Q: The target is a GLPGLI family protein from Flavobacterium: MKKLLILGLLFLAHYSFSQHIEFLRKNDSIEDPKYRQFIYLTEKTDLANARLIATVKATGELKNVVRLFDKIKSETQKYGANAFKFESFRKLDNATGELILSTFFCEDALFEANVIHIPKNKIFVYGSQDLTENKTQSYKVQGEKYEIGNGQFKVFDVKIGEEIKVSKGGFTGMALWIKRRENEYSTFLSFSGIGMTGIGIGPANVGVGVNITTGRITRIEPNLALALLKIYSEQQ

The starting binder is a nanobody, numbered sequentially along its chain: DVQLQASGGGSVQAGGSLRLSCVASQNISSFYVVGWYRQVPGSQRERVALILAWYTLYAGSVEGRFTISRDNAKNSIYLQMNNLKPEDSAVYYCRALNSRTYWGQGTQVTVSS

Here is the predicted structure of the unmutated complex.
């Protein structure tokens, strides 16, 4: 009762079981918001010509850590942000965490300089976004069994011309065949629906069929997936 | 060395459509950026549309009317131009970027009233 009342008061002051936003730094300039992108900026990208929009802290529940990212994205896109850089992530306790991003308005030349640093020819596999639990999931790559924990990721290198089968849920589950081409961008996979807000539409969604399945494989939006590499831990 | 051959330009009445094609001499999947630019005499080249990795960027003046696409199997980049306006008249250039930037020679688009 008292603990629930305290948590309820904290969330009711802002919104029920939602994230709290704090602007650590915010510029007054507002860009034309016609850009809908929110592009991950690598640490290797020279940001001297990037226009800082805001440095933002999101604090909230870790049941779905992606909600911290989504909240910062939505709040700073209102001010014209089309790009972001990871600053920090930390768990405050077993149930809550803190994510800090710097957000920018970038022009084409900076995105071109940035894209050359983005990983290619890799398959990234992500555990569940629920950082409040310590669970694992089983999957296969080229017939070999693997496990991935909540808040973990694992990387598989792909050779040119190689076709990699990733499967989940056995015979009644799902499988993807990923073929590497030279300088092809990486594939980011979830078994937990990371980043999904509804039914996936478009060629980037190699979907789970409408049939019953014992395993689901979905592609994560790449900019979110790259941010999660900084939030998650690489599986040893 | 990469060579880009642009084609598909021509004359069209306002409200018409054209489809530009750009064929590369090698596998376009190796390029980080592919796109279309245009230039009116006396002005700088301006971006029309780009494909960067997983996303596309359009100039505001063409959004909703133009669509960039790529066909890796045909080593081709396309620009579908619908509802053309006289201000779309320009020389259109395709561009590709890996460790270096490559430009096509251009194709003229002329839109009459």
């Amino acid at each position: 009762m008292k603990k629930l009342l305290i948590l309820g008061l904290l969330f009711l002051a802002h919104y029920s079981f939602s994230q709290h936003i704090e602007f650590l730094r915010k510029n007054d300039s507002i860009e034309d918001p016609k850009y809908r992108q929110f592009i991950y900026l690598t640490e290797k990208t020279d940001l001297a010509n990037a226009r800082l929009i805001a440095t933002v802290k999101a604090t909230g529940e870790l049941k779905n850590v992606v909600r911290l990212f989504d909240k910062i994205k939505s709040e700073t896109q209102k001010y014209g942000a089309n790009a972001f850089k990871f600053e920090s992530f930390r768990k405050l306790d077993n149930a809550t965490g803190e994510l800090i991003l710097s957000t920018f308005f970038c022009e084409d030349a900076l995105f071109e300089a940035n894209v050359i640093h983005i990983p290619k020819n890799k398959i990234f596999v992500y555990g569940s976004q629920d950082l409040t639990e310590n669970k694992t999931q089983s999957y296969k790559v080229q017939g070999e069994k693997y496990e991935i924990g909540n808040g973990q990721f694992k990387v598989f290198d792909v050779k040119i011309g190689e076709e990699i089968k990733v499967s989940k849920g056995g015979f009644t589950g799902m499988a993807l065949w990923i073929k590497r081409r030279e300088n092809e961008y990486s594939t980011f996979l979830s078994f937990s629906g990371i980043g999904m807000t509804g039914i996936g539409i478009g060629p980037a969604n190699v979907g789970v069929g409408v049939n019953i399945t014992t395993g689901r494989i979905t592609r994560i939006e790449p900019n979110l997936a790259l941010a999660l590499l900084k939030i998650y831990s690489e599986q040893q | 060395d990469v060579q880009l051959q642009a084609s598909g330009g021509g004359s069209v009445q306002a409200g018409g459509s054209l489809r530009l094609s750009c064929v590369a001499s090698q596998n376009i999947s190796s390029f980080y950026v592919v796109g279309w630019y245009r230039q009116v005499p006396g002005s700088q080249r301006e971006r029309v549309a780009l494909i960067l990795a997983w996303y596309t960027l359009y100039a505001g003046s063409v959004e909703g009317r133009f669509t960039i696409s790529r066909d890796n199997a045909k080593n081709s980049i396309y620009l579908q131009m619908n509802n053309l306006k006289p201000e779309d008249s320009a020389v259109y250039y395709c561009r590709a970027l890996n460790s270096r930037t490559y430009w096509g020679q251009g194709t003229q688009v002329t839109v009459s009233s």

A: All structures and binding effects here come from prediction, not laboratory measurement.

Q: In the first round, is the binder weaker or stronger with Trp54→Val + Leu57→Asn?

A: Much weaker, by prediction. In the binder's CDR2, Trp54 rests against the target's Ile118, Tyr185, Phe188, Pro222 and Leu226, while Leu57 only grazes Gln37, Asp108 and Phe111. The variant has no reliable pose. Valine probably cannot cover that broad hydrophobic patch, though Asn57 may also contribute.

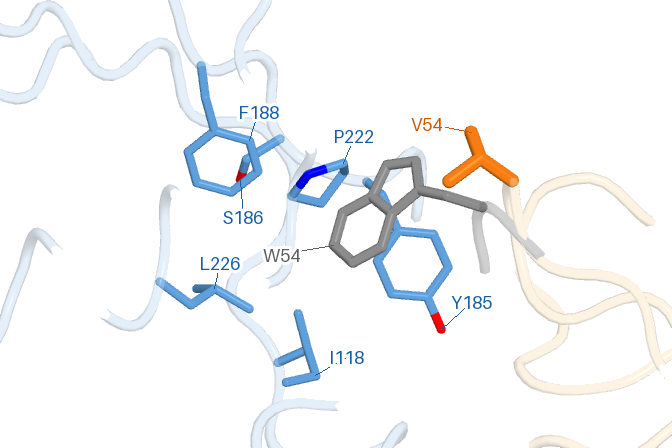
Trp54→Val is overlaid on the earlier pose near target Ile118, Tyr185 and Phe188, with the old side chain gray, the new one orange and target residues blue. Throughout, dashed lines are the polar contacts of just the one model drawn; the description keeps to bonds found in a majority of the models.

Q: Is the Tyr32→Trp + Arg95→Gly variant a stronger binder than the parent sequence, the best design so far?

A: No, it is predicted to be far weaker. Tyr32 in CDR1 lies against the target's Val115, Ile116 and Lys120, and Arg95 in CDR3 forms a salt bridge with target Glu112. Glycine cannot make that bridge and tryptophan may crowd the site, but with no dependable pose the cause stays open.

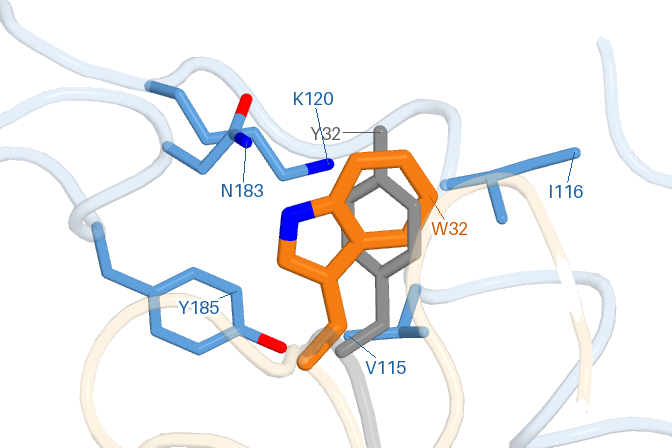
Tyr32→Trp is shown with target Val115, Ile116 and Lys120.

Q: Does the Ala53→Phe + Thr56→Leu variant bind less well than the parent sequence?

A: Yes, less well in the model. Both positions are in CDR2. Ala53 touches the target's Tyr185, and phenylalanine also reaches Val115, Ile118 and Lys120. Leu56 keeps threonine's backbone hydrogen bond to target Gln37. The added contacts do not explain the decline.

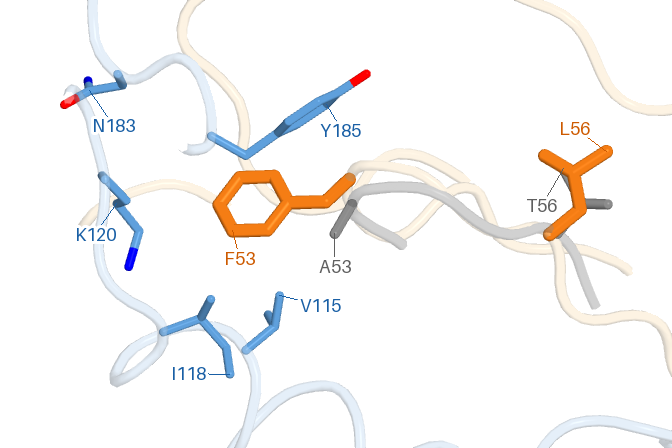
Ala53→Phe + Thr56→Leu is shown with target Val115, Ile118, Lys120 and Tyr185.

Q: Weaker or stronger with Leu52→Trp + Arg95→Lys?

A: Weaker, as computed. Leu52 in CDR2 sits against Phe111 and Glu112 on a target helix; tryptophan meets Ile39, Phe111 and Val115 instead. Lys95 keeps the salt bridge. The binder's Tyr37 gains a hydrogen bond to target Asp108, but its Val33 and Leu50 lose contact with Glu112 and Asp108, respectively. The larger ring may disturb its neighbors' fit.

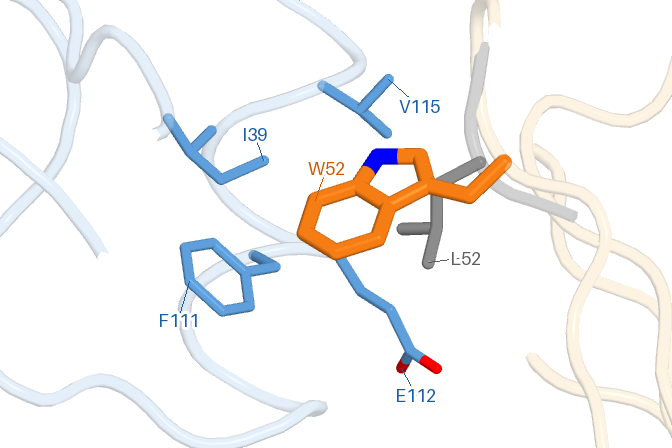
Leu52→Trp is shown with target Ile39, Phe111, Glu112 and Val115.

Q: Does Leu57→Trp + Leu97→Arg make a stronger binder than the parent sequence?

A: No, the prediction is weaker. Trp57 goes beyond leucine's light touch, pressing on the target's Tyr35 and Asp108 and hydrogen bonding to Tyr35. In CDR3, Arg97 keeps leucine's contact with Glu112 and adds a salt bridge. However, the binder's Leu52 loses target Phe111, perhaps because of the new bulk at 57.

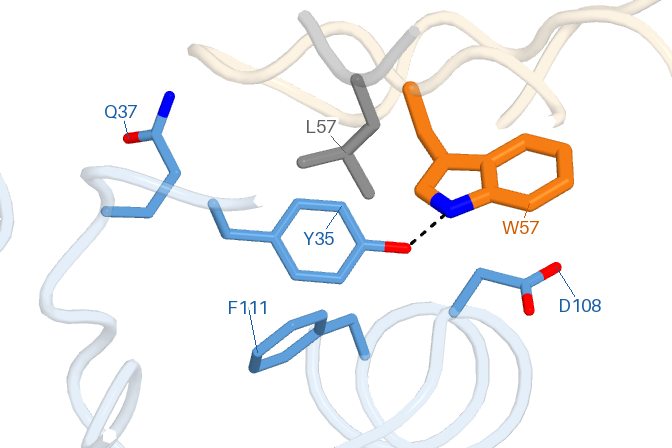
Leu57→Trp is shown with target Tyr35, Gln37, Asp108 and Phe111.

Q: Does the Val33→Gln + Arg95→Lys variant bind less well?

A: Yes, far less well by prediction. Val33 in CDR1 rests on the target's Glu112, the same residue that Arg95 pairs with. No trustworthy pose emerges. Changing both partners of that glutamate may be too disruptive, but their effects cannot be separated.

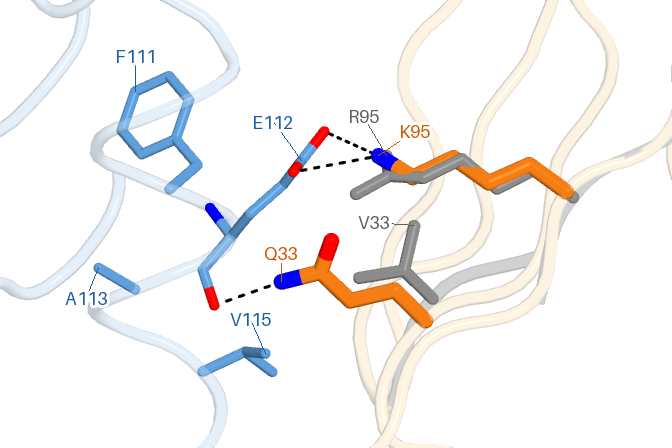
Val33→Gln + Arg95→Lys is shown with target Phe111, Glu112 and Val115.

Q: Is the binder weaker or stronger with Trp54→Arg + Tyr55→Met?

A: Much weaker in the model, again without a reliable pose. In the parent sequence, Trp54 covers the hydrophobic patch and its CDR2 neighbor Tyr55 leans on target Ile39. Both rings are now gone, and a charged arginine probably suits that patch poorly.

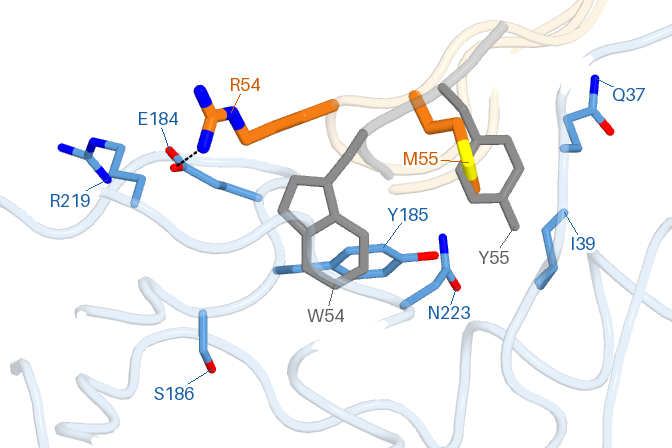
Trp54→Arg + Tyr55→Met is shown with target Gln37, Ile39, Tyr185 and Ser186.

Q: Is the Ser29→Asn + Leu97→Arg variant stronger than the parent sequence?

A: Yes, it is predicted to be stronger, and it becomes the parent sequence. Ser29 in CDR1 skims the target loop at Glu182 and Asn183; asparagine does much the same, also brushing Arg181. Arg97 trades leucine's packing against Glu112 for a salt bridge. That charge pairing is the likelier source of the gain, although this round does not isolate it.

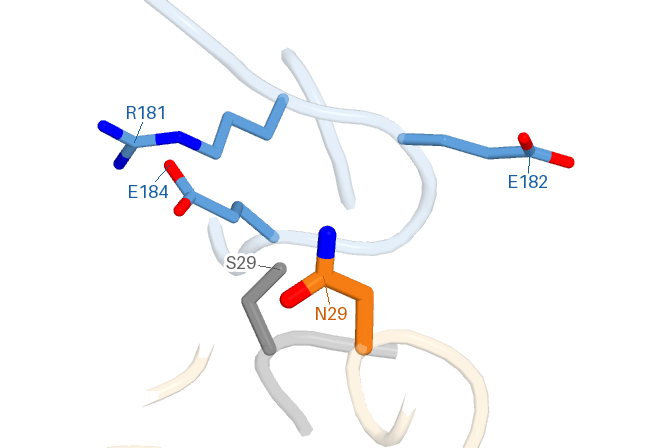
Ser29→Asn is shown with target Arg181, Glu182 and Glu184.

Q: Does Leu57→Phe + Arg95→Val bind less well than this new parent sequence?

A: Yes, less well as computed. Leu57 now rests on target Gln37, and phenylalanine adds Ile39, Asp108 and Phe111. The binder's framework Arg47 gains contact with Asp108, and its Tyr55 with Gln37 and Asn223. But Val95 has no lasting contact, and Trp54 loses target Leu226. The missing salt bridge at 95 plausibly outweighs the additions.

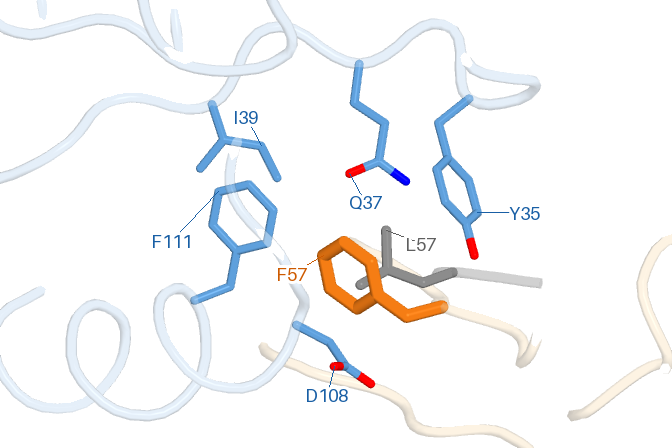
Leu57→Phe is shown with target Gln37, Ile39, Asp108 and Phe111.

Q: Weaker or stronger with Asn29→His + Arg95→Ile?

A: Far weaker, by prediction. His29, like asparagine, only skims the target loop, while Ile95 gives up the salt bridge. The binder's Leu50 moves from target Asp108 to Glu112, and Leu57 picks up Asp108. The lost charge is again a likely cause, though the contacts do not explain why this drop is larger.

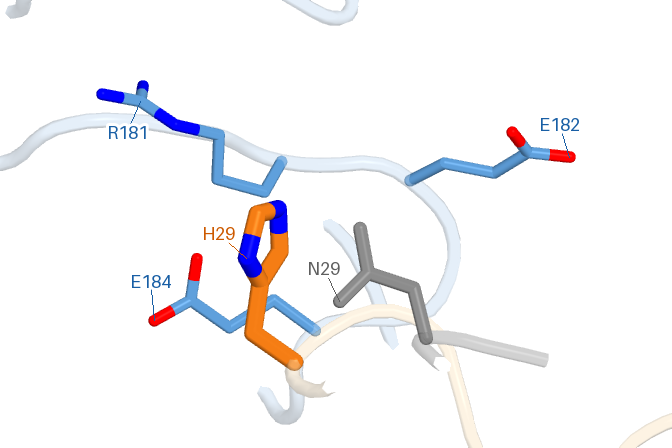
Asn29→His is shown with target Arg181, Glu182 and Glu184.

Q: Is the Asn29→Ser + Arg97→Lys variant a stronger binder?

A: No, it is predicted to be about equivalent, so the parent sequence stays. Ser29 makes a backbone hydrogen bond to target Asn183, and Lys97 keeps the salt bridge to Glu112. This variant differs from the starting binder only at 97, which suggests that a positive charge there is enough for the earlier gain.

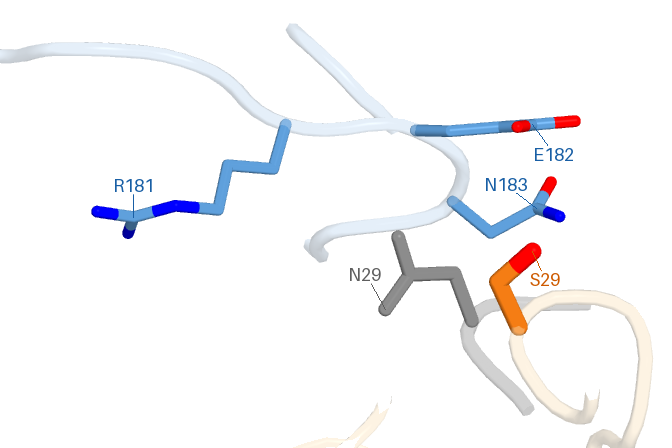
Asn29→Ser is shown with target Arg181, Glu182 and Asn183.

Q: Does the Leu52→Trp + Trp54→Tyr variant bind less well?

A: Yes, much less well in the model. Trp52 again exchanges the target's Glu112 for Ile39 and Val115, while the binder's Arg97 settles against Glu112. Tyr54 keeps most of the hydrophobic patch and hydrogen bonds to the backbone of target Ser186, but no longer reaches Leu226. Too much bulk at 52 and too little at 54 could both contribute.

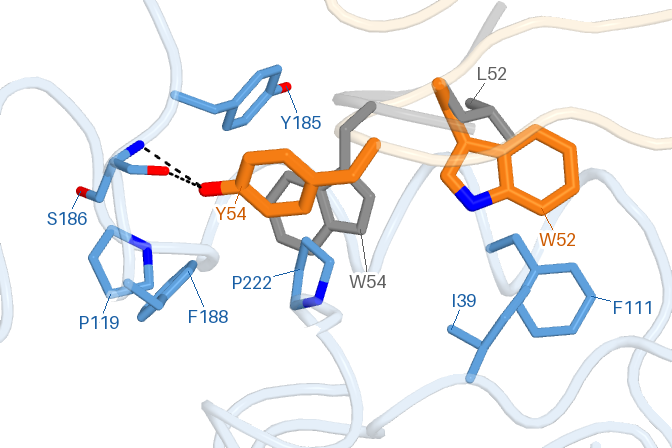
Leu52→Trp + Trp54→Tyr is shown with target Ile39, Phe111, Tyr185, Ser186 and Phe188.

Q: Is the binder weaker or stronger with Asn29→Asp + Tyr55→Phe?

A: Neither, as predicted, and the parent sequence is kept. Asp29 turns a glancing contact into a salt bridge with target Arg181. Phe55 keeps Ile39 and adds Gln37. The tyrosine hydroxyl seems dispensable, and a salt bridge on this probably exposed loop may be worth little, although the two effects could also cancel.

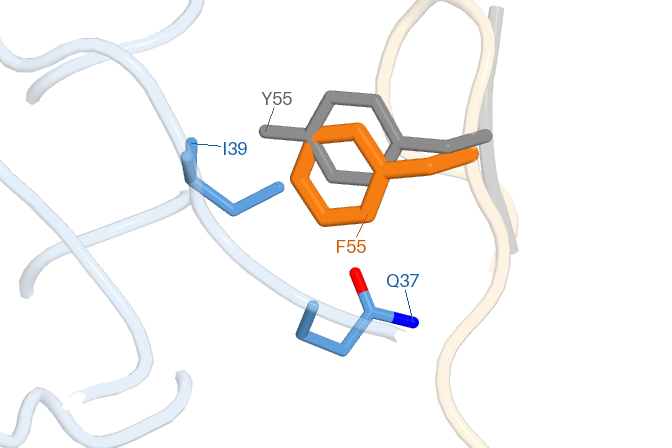
Tyr55→Phe is shown with target Gln37 and Ile39.

Q: Does Leu52→Trp + Arg97→Leu give a stronger binder?

A: No, a far weaker one by prediction, and the pose shifts. Trp52 meets the target's Ile39 and Val115 instead of Phe111 and Glu112, and Leu97 touches Glu112 without a salt bridge. The binder's Val33 and Leu50 lose their hold on the helix, and Thr56 loses its bond to Gln37. Crowding and lost charge probably compound each other.

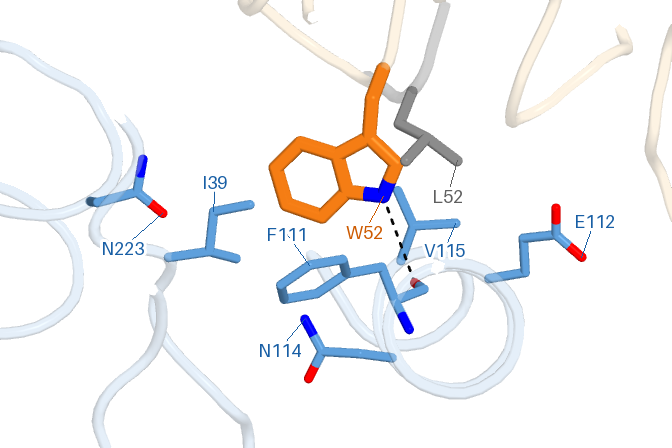
Leu52→Trp is shown with target Ile39, Phe111, Glu112 and Val115.

Q: Does the Ser30→Gly + Leu52→Tyr variant bind less well?

A: Yes, less well as modelled. Glycine removes a faint CDR1 contact with target Asn183. Tyr52 leaves Glu112, lies against Ile39, Phe111 and Val115, and hydrogen bonds to Asn114 and the Phe111 backbone. The binder's Tyr55 also bonds to target Asn223. These gains do not account for the decline, but it fits the pattern of aromatic rings faring poorly at 52.

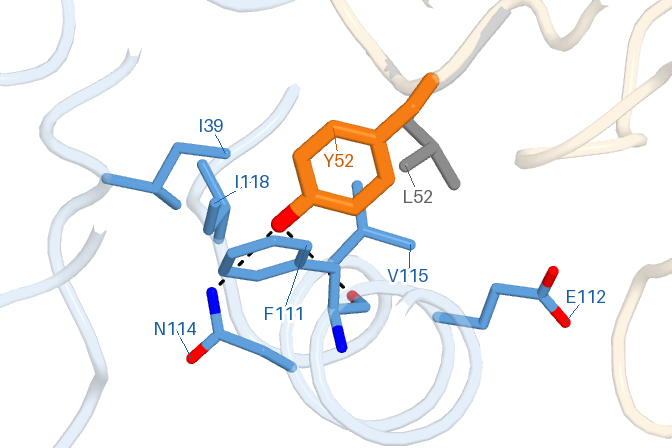
Leu52→Tyr is shown with target Ile39, Phe111, Asn114 and Val115.

Q: Weaker or stronger with Arg95→Lys + Arg97→Phe?

A: Weaker, by prediction. Lys95 still pairs with the target's Glu112, whereas Phe97 swaps its salt bridge for packing against Glu112 and Ile116. The binder's Tyr32 gains a backbone hydrogen bond to Tyr185, and Arg47 gains packing with Asp108. The glutamate seems to favor a charged partner at 97, though Lys95 may share the cost.

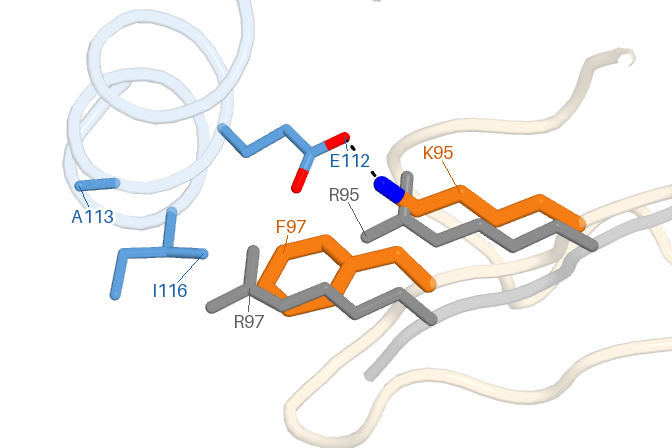
Arg95→Lys + Arg97→Phe is shown with target Glu112, Ala113 and Ile116.

Q: Is the Val34→Leu + Thr56→Ser variant stronger than the parent sequence?

A: Yes, it is predicted to be stronger, and both replacements are kept. Position 34 in CDR1 has no lasting target contact either way, and Ser56 merely brushes Gln37, losing the backbone hydrogen bond. The gains lie elsewhere: the binder's Asn27 hydrogen bonds to target Glu182, and Asn29 rests against that residue and bonds to its backbone. Leu34 may reposition CDR1 from within, but neither replacement can be credited alone.

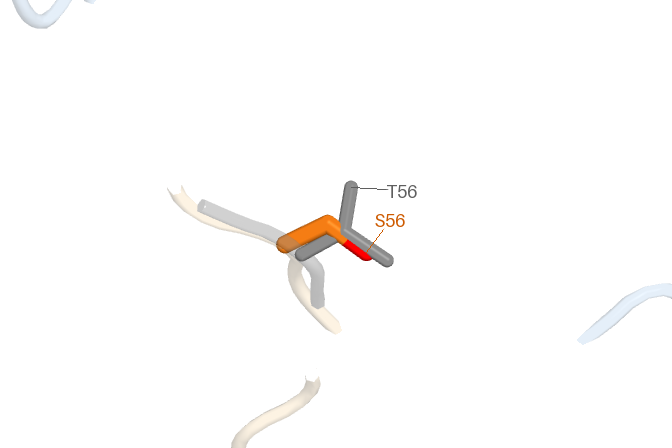
Thr56→Ser is shown, with no target residue close enough to be drawn.

Q: Which design is best overall?

A: That last one, carrying Ser29→Asn + Val34→Leu + Thr56→Ser + Leu97→Arg. It is predicted to bind far better than the starting nanobody, with a confidently modelled interface. Its sequence is: DVQLQASGGGSVQAGGSLRLSCVASQNINSFYVLGWYRQVPGSQRERVALILAWYSLYAGSVEGRFTISRDNAKNSIYLQMNNLKPEDSAVYYCRARNSRTYWGQGTQVTVSS

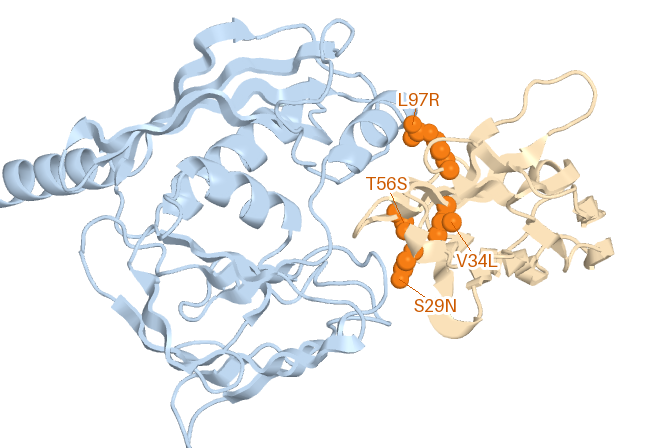
The whole final complex is shown with the target pale blue, the binder pale orange and the side chains that differ from the start as orange spheres.

Q: What does this target want from a binder?

A: The predictions favor tryptophan at binder position 54, covering the target's Ile118, Tyr185, Phe188, Pro222 and Leu226. They also favor positive charges facing the acidic helix: arginine at 95 and arginine or lysine at 97 for Glu112, with framework Arg47 pairing with Asp108.

Along that helix, the best design keeps Tyr32 and compact hydrophobic residues at binder positions 33, 50, 52 and 57. Position 55 accepts tyrosine or phenylalanine against target Ile39, and 29 tolerates small polar side chains. Leu34 with Ser56 is favored as a pair.

The predictions argue against replacing Trp54, removing either CDR3 charge, or putting aromatic rings at 52, 53 or 57, with the caution that each of these came alongside another replacement. Extra contacts alone are a poor guide, since those larger rings repeatedly touch more of the target while predicted binding falls.